Mutational analysis of a minibinder against a bacterial DSBA-like protein

A tryptophan lying between two closely spaced cysteines marked the binding site on the target, a bacterial DSBA-like thioredoxin domain-containing protein. All structures and binding outcomes described here were computational estimates, and none was measured.

Target sequence: MNKTTLHYIYDPLCGWCYGASPLIEIADAHPNIILELHGGGMLAGASRLHMDSQFREHIQQSDKRIAAMTGQIFGDDYLKMLNEPNLVLDSAPPLLAILAASKQDSAFAMLKASQHAHYVLGLHISDPNVLSNIAKKIGLDIQQYQHDYAQQEATALDEHIHHSRQLLDQSGSSGFPTLLIKQENKWLRVPLHNYLGDVDKWQQFLDTLVAANN

Starting minibinder, 72 residues: SQEELLAEVKFPSFLKVNEKRMKKLQKERGVPFAPIIDKKSVESKEGENGAKEFLRLFFPAEEIEKIIEGLK

In silico complex, binder last:
């Protein structure tokens, strides 16, 4: 029995990826789907966002569109966090956390918990200490998590981001979120955007996709 | 429909930000910044890639594709 592998190209600080989270959760939970996560590093390291009033206004405008389209909750503490002076949004720490969690088969659990911490609870997921607390809450072995986090930072993050960007380019997609399936040595885009906010149609589509792929 | 919602989206006015000012901020802060996003800026691969990096802050992949294609 062959499972269908889907490749999710995302960033933990991408609002539209938070909007897609209910759809990705359905894919992750699907008994005949294997979900692989590929972090794009939208705001990683040198690309980190130093918030100012201009970016804040447009992020808030985008968040309202995401909420209207998807029903996702943007919490009051998140809205308060966006107004902090000197806020910096850096995707590298949460990507490292997800890579470390993947060593314990918990990459999506870590992504989902990190998005909730950021978009609902207004916690700074660019802070490694916040991420360690999340890892503890989702049940990871903390000593192994901290070891793997440090190892990924030293050796693997840049290569992971580079590979994710190569997949994005090969698929012809311009950004995040992107979901891919490989068929006959070609990367094909799964039309995730068409189902934002419609989990029932998405479930039916995934069942059809899995059936066609067998 | 998602297509009808996308048709109502207006580009933020800051997408036409002064290029000199934004290059200065990028150099000083190490932040990706928006060049002016127009037909001229997306004629090269480098300009198109820069536009995509900035637009990802606010738009999903499919909307970015429509924006870039509409400028060409």
């Amino acid at each position: 029995m062959n499972k269908t592998t889907l490749h999710y190209i995302y960033d933990p600080l991408c609002g539209w990826c938070y909007g897609a989270s209910p759809l990705i959760e359905i894919a992750d939970a699907h008994p005949n789907i294997i979900l692989e996560l590929h972090g794009g590093g939208m705001l990683a390291g040198a690309s980190r966002l130093h918030m100012d009033s201009q970016f804040r206004e447009h992020i808030q405008q985008s968040d309202k569109r995401i909420a209207a389209m998807t029903g996702q909750i943007f919490g009051d503490d998140y809205l308060k966090m966006l107004n902090e002076p000197n806020l910096v949004l850096d995707s590298a720490p949460p990507l490292l956390a997800i890579l470390a969690a993947s060593k314990q088969d918990s990459a999506f659990a870590m992504l989902k918990a990190s998005q909730h911490a950021h978009y609902v609870l207004g916690l700074h997921i660019s802070d490694p200490n916040v991420l360690s607390n999340i890892a503890k809450k989702i049940g990871l072995d903390i000593q192994q998590y901290q070891h793997d986090y440090a190892q990924q930072e030293a050796t693997a993050l840049d290569e992971h981001i580079h590979h994710s960007r190569q997949l994005l380019d090969q698929s012809g997609s311009s950004g995040f979120p992107t979901l891919l399936i490989k068929q006959e040595n070609k990367w094909l885009r799964v039309p995730l955007h068409n189902y934002l906010g419609d989990v029932d149609k998405w479930q039916q589509f995934l069942d059809t996709l899995v059936a066609a792929n067998n | 429909s998602q297509e009808e919602l996308l048709a109502e989206v207006k580009f933020p006015s800051f997408l036409k930000v002064n290029e000199k000012r934004m290059k200065k901020l990028q150099k000083e802060r190490g932040v990706p910044f928006a060049p002016i996003i127009d037909k001229k800026s997306v004629e090269s691969k480098e300009g198109e890639n820069g536009a995509k990096e900035f637009l990802r802050l606010f738009f999903p992949a499919e909307e970015i594709e429509k924006i870039i294609e509409g400028l060409k």

The starting binder engaged mainly through helices 4 and 5 and their connecting loop, where its P60 rested on that tryptophan, target W16. Each round mutated the best binder so far, called the working design, and was judged against it. Mutations were carried forward only where stated.

1. L6W/P12Y, in helices 1 and 2, was predicted to be damaging. L6 had grazed target H193, whereas the tryptophan found no stable partner. The tyrosine, unlike the proline, packed against target H58, as did binder F11. These added contacts did not explain the decline.

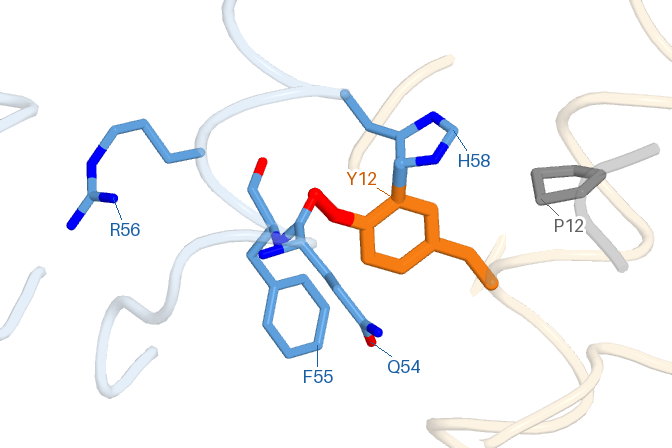
P12Y near target Q54, F55 and H58, with the old binder overlaid on the new pose, the old side chain gray, the new one orange and target residues blue. Only one of the repeated predictions is pictured each time, with dashes for its possible hydrogen bonds; only those that persist from model to model count as bonds in the text.

2. P35K/E65D was predicted to be advantageous and entered the working design. Loop position 35 had no lasting target contact before or after. In helix 5, D65 kept the salt bridge to target R189 and the hydrogen bond to the backbone of target S174, and replaced packing on that serine with a further hydrogen bond. The shorter acid may have suited this polar patch, although neither mutation was tested alone.

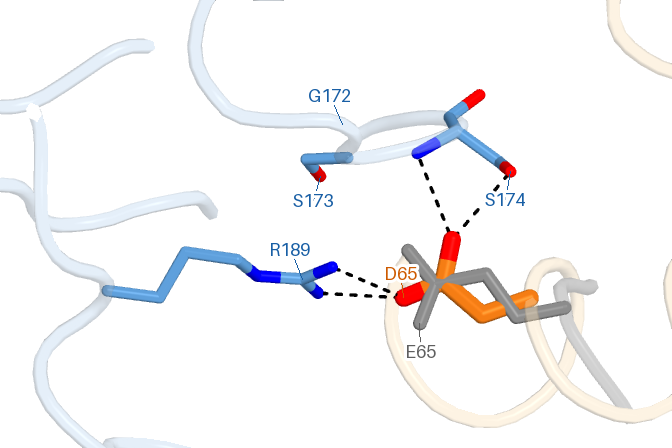
E65D beside target G172, S173, S174 and R189.

3. The prediction for P60I/E62H was severely damaging. Loop residue P60 had rested on target W16, and E62 in helix 5 on target H193. The variant could not be placed reliably on the target. Losing the rigid proline may have loosened the turn between the helices, but the histidine could also have contributed.

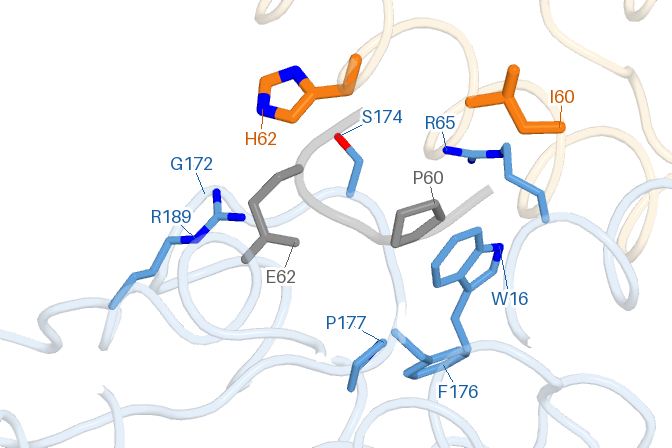
P60I/E62H overlaid on the earlier pose, with target W16, F176, P177 and R189.

4. R56Y/D65N was also predicted to be highly damaging, and its binding orientation was uncertain. R56 in helix 4 had lain against target M42, G175 and F176 while hydrogen-bonding to the backbone of target S174. A rigid ring might not reproduce that arrangement, and neutral asparagine could not preserve the salt bridge to target R189.

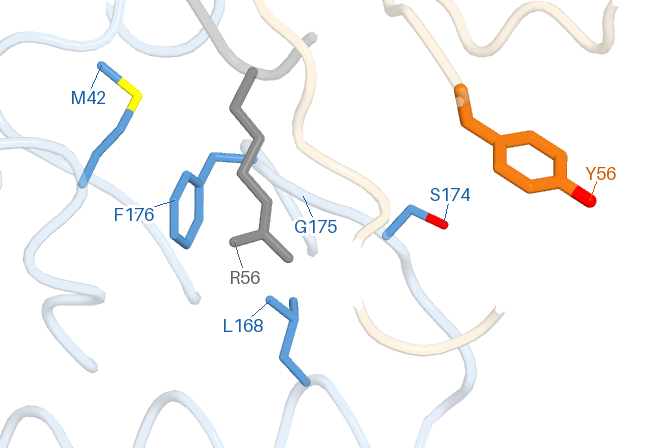
R56Y overlaid on the earlier pose, with target M42, S174, G175 and F176.

5. Modelling classed F59H/E63M as damaging. Loop position 59 made only glancing contacts with either side chain. In helix 5, E63 had paired with target R65 and packed on target H193, and methionine did neither. The lost salt bridge was a plausible cause, though it was not isolated.

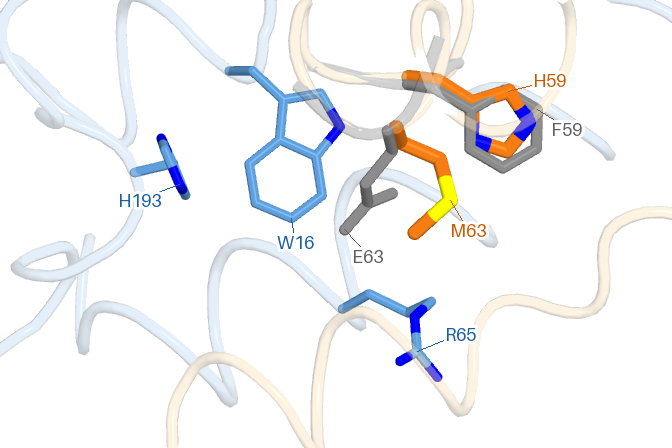
F59H/E63M with target W16, R65 and H193.

6. E43P, in helix 3, was predicted to be strongly damaging. E43 had no persistent target contact, yet the variant lacked a dependable bound model. Proline cannot donate a backbone hydrogen bond, so it may have broken the helix and disturbed the fold.

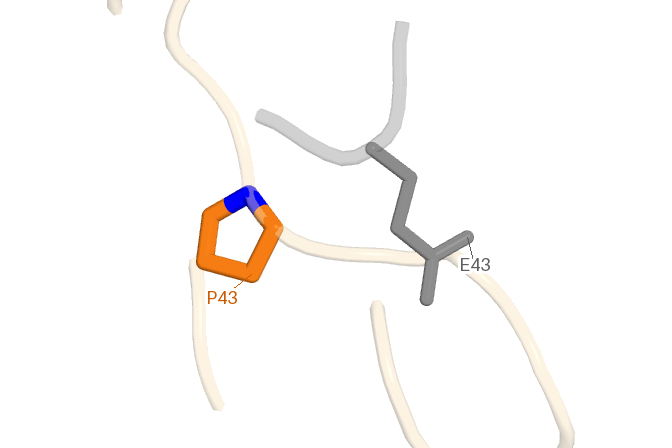
E43P overlaid on the earlier pose, with no target residue near enough to draw.

7. A severely damaging effect was computed for P12L/I64P. In the working design, P12 lay against target H58 and I64 against target S174, but the variant's position could not be established. A proline within helix 5 may have distorted that contact segment, although the leucine's share was unknown.

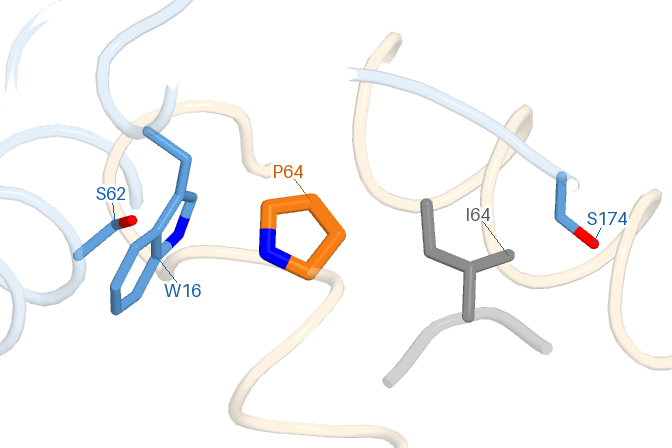
I64P overlaid on the earlier pose, with target W16, S62 and S174.

8. I64N alone was predicted to be highly damaging. Asparagine only brushed target S174, where isoleucine had packed, and new contacts from binder R29 to target H50 and D52 did not compensate. Consistent with round 7, position 64 appeared to need a hydrophobic side chain compatible with a helix.

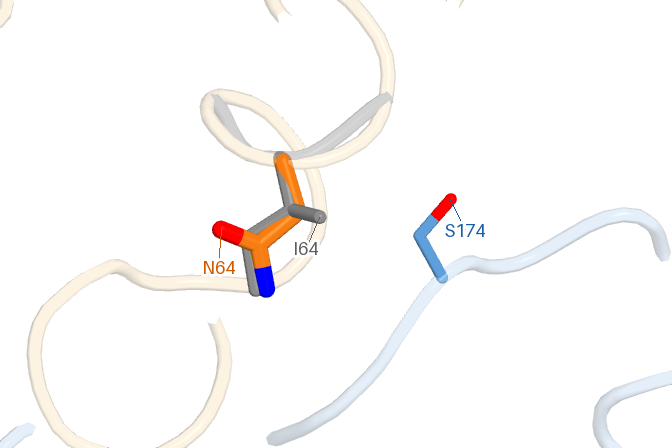
I64N beside target S174.

9. R56G was computed to be severely damaging and left the binding mode unresolved. Glycine removed the side chain that had spanned target M42, G175 and F176, and may also have destabilized helix 4. A change at position 56 was thus sufficient for a large predicted loss, even with binder D65 intact.

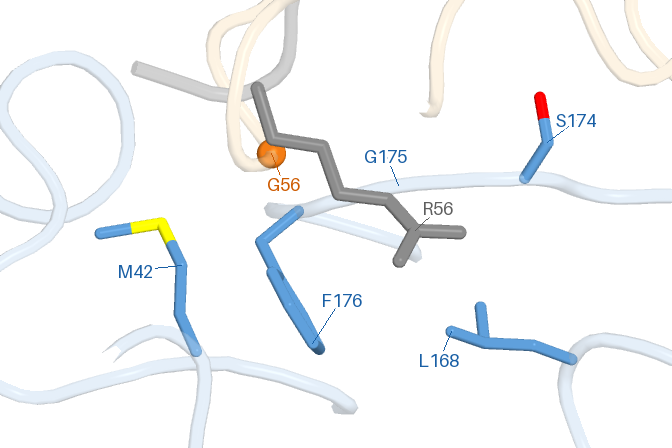
R56G with target M42, L168, S174, G175 and F176.

10. In the loop between helices 4 and 5, P60F was predicted to be damaging. Phenylalanine still packed on target W16 and also reached target H193, to which binder E62 gained a hydrogen bond. However, the binder shifted on the target, suggesting that proline's control of the turn mattered more than added contact.

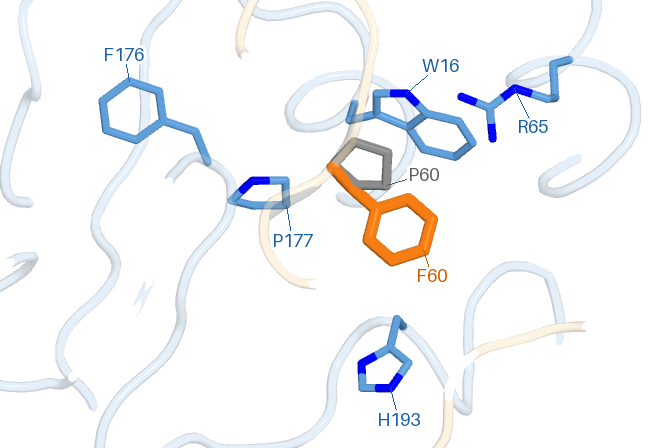
P60F with target W16, F176, P177 and H193.

11. F58Y/E63K came out as damaging in the prediction. In helix 4, Y58 retained the backbone hydrogen bonds to target W16 and S62 and the packing on target H58, but lost target F55. K63 lost contact with target H193 and R65, replacing the arginine's acidic partner with a like charge. Either mutation could have been responsible.

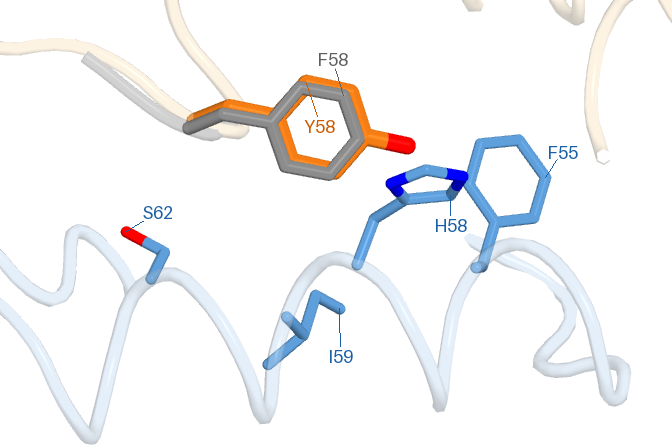
F58Y among target F55, H58, I59 and S62.

12. The conservative mutation R56K was predicted to be damaging, though less so than R56G. Lysine preserved the packing on target M42, G175 and F176 and remained near the like-charged target R165, but lost the hydrogen bond to the backbone of target S174. Arginine therefore seemed to contribute through both its long aliphatic stem and its hydrogen-bonding tip.

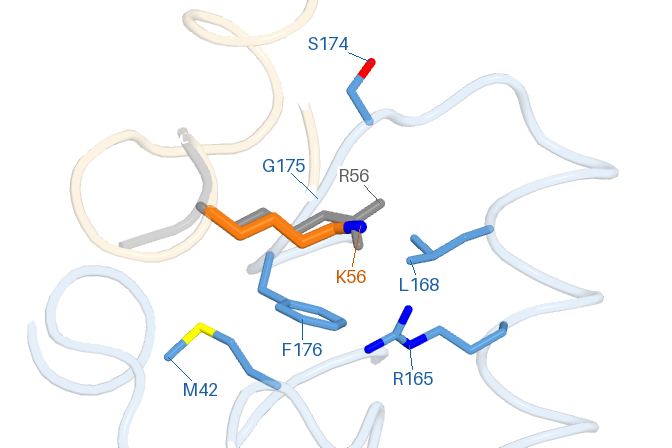
R56K with target M42, R165, S174 and F176.

13. E8M, in helix 1, was computed to be advantageous and was retained. Glutamate had made no consistent contact, whereas methionine packed against target R65, plausibly along the nonpolar part of that side chain. Helix 2 also engaged further, with binder S13 hydrogen-bonding to target H58 and binder V17 packing on target Q54 and F55.

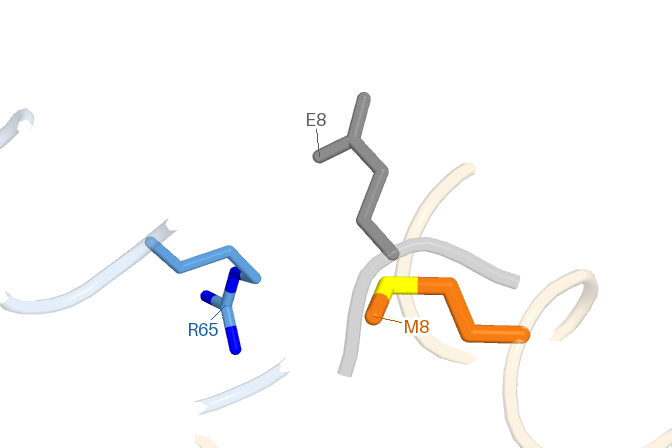
E8M beside target R65, with the old binder overlaid on the new pose.

14. The loop mutation I37E was predicted to be advantageous and joined the working design. Neither side chain engaged the target steadily. Elsewhere, binder E53 regained a salt bridge to target R165 seen at the start, while binder A61 lost its packing on target F176. Any benefit was presumably indirect, and the contacts did not establish its cause.

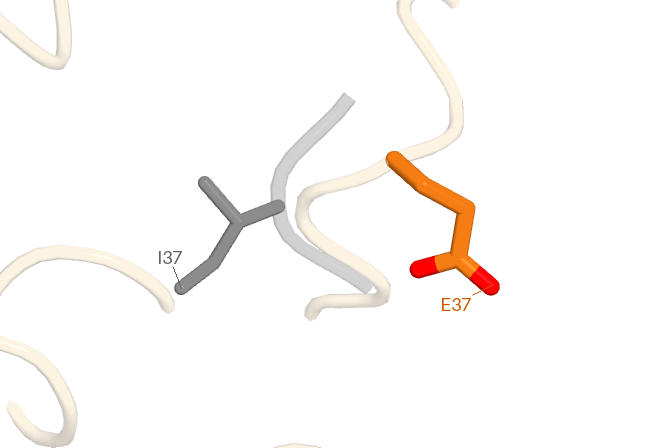
I37E with the old binder overlaid on the new pose and no target residue near enough to draw.

15. For K52N, in helix 4, the predicted effect was strongly damaging. K52 had leaned on target S174, and no trustworthy placement emerged for the variant. Asparagine is shorter and less favorable in helices, so lost reach or reduced helix stability could have been responsible.

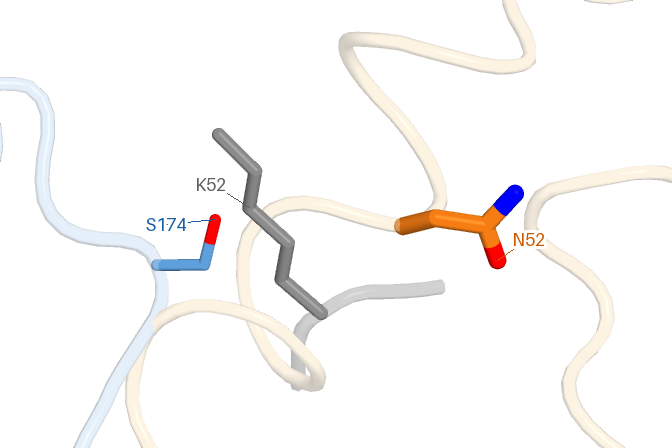
K52N overlaid on the earlier pose, beside target S174.

16. P60S was predicted to be severely damaging. Serine lost the proline's packing on target W16 and H193, and the binder moved. Binder S13, K20 and R56 also lost their contacts with target H58, F55 and M42, respectively. Together with rounds 3 and 10, this suggested that proline supplied both a nonpolar surface and the loop's shape.

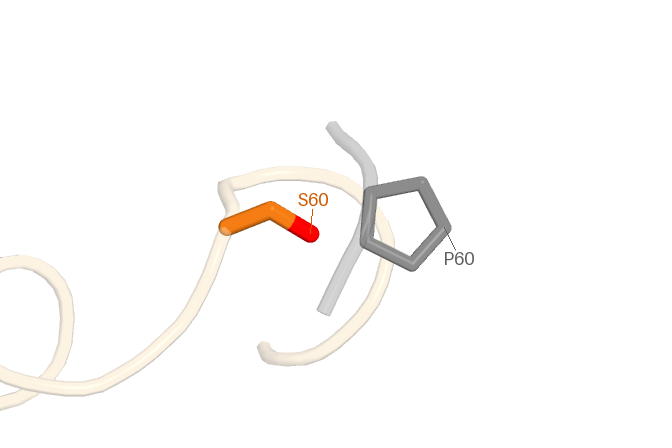
P60S with the old binder overlaid on the new pose and no target residue within drawing range.

17. Modelling found V17T/R29G, both in helix 2, damaging. Threonine kept packing on target F55 and H58 and hydrogen-bonded to the latter, but lost target Q54. Glycine gave up the contacts of R29 with target A46 and S47. Binder M8, S13 and K20 also lost contacts, which gains at binder F54 and A61 apparently did not offset. The two mutations' effects could not be separated.

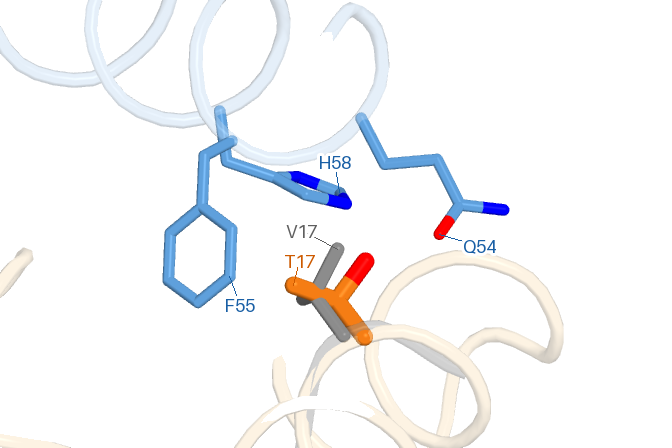
V17T with target Q54, F55 and H58.

18. M8V/F54M was predicted to be highly damaging. The shorter valine no longer packed on target R65, position 54 in helix 4 lost its faint contact with target F55, and binder L57 lost target M42. The result agreed with a role for methionine's reach at position 8, but F54 may also have supported the binder's own core.

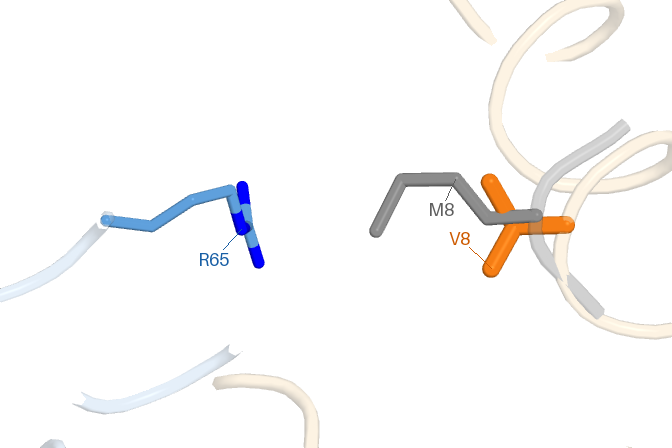
M8V beside target R65.

The best design overall came from round 14 and carried E8M/P35K/I37E/E65D. Its predicted binding was far better than that of the starting binder, and its interface was modelled with confidence.

Final sequence: SQEELLAMVKFPSFLKVNEKRMKKLQKERGVPFAKIEDKKSVESKEGENGAKEFLRLFFPAEEIDKIIEGLK

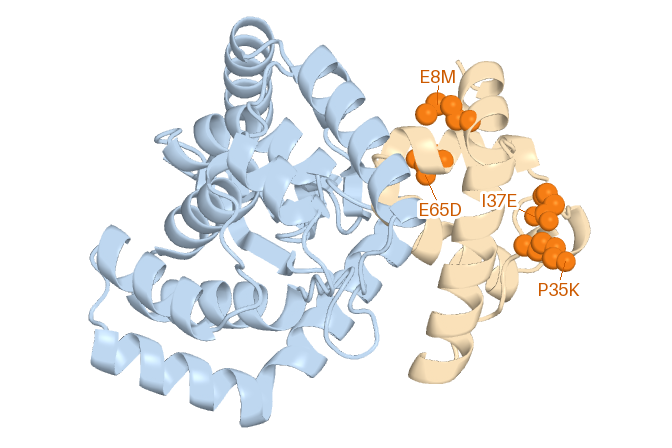
The final complex, with the target pale blue, the binder pale orange and side chains that differ from the start as orange spheres.

Overall, the predictions favored a binder that surrounded target S174 to F176, using a long lysine at 52, arginine at 56, hydrophobic isoleucine at 64 and a short acid at 65 that also paired with target R189. They favored proline at 60 against target W16, and a flexible nonpolar side chain at 8 against target R65. The best model also placed hydrophobic L57 and F58 on target F55, acidic E53 and E63 opposite target R165 and R65, and helix 2 along target Q54, F55 and H58, although these features were not tested individually. The predictions argued against introducing prolines into helices, shortening contacting side chains at 52 or 56, removing the acidic partners of target arginines, and exchanging the loop proline for a larger contact surface.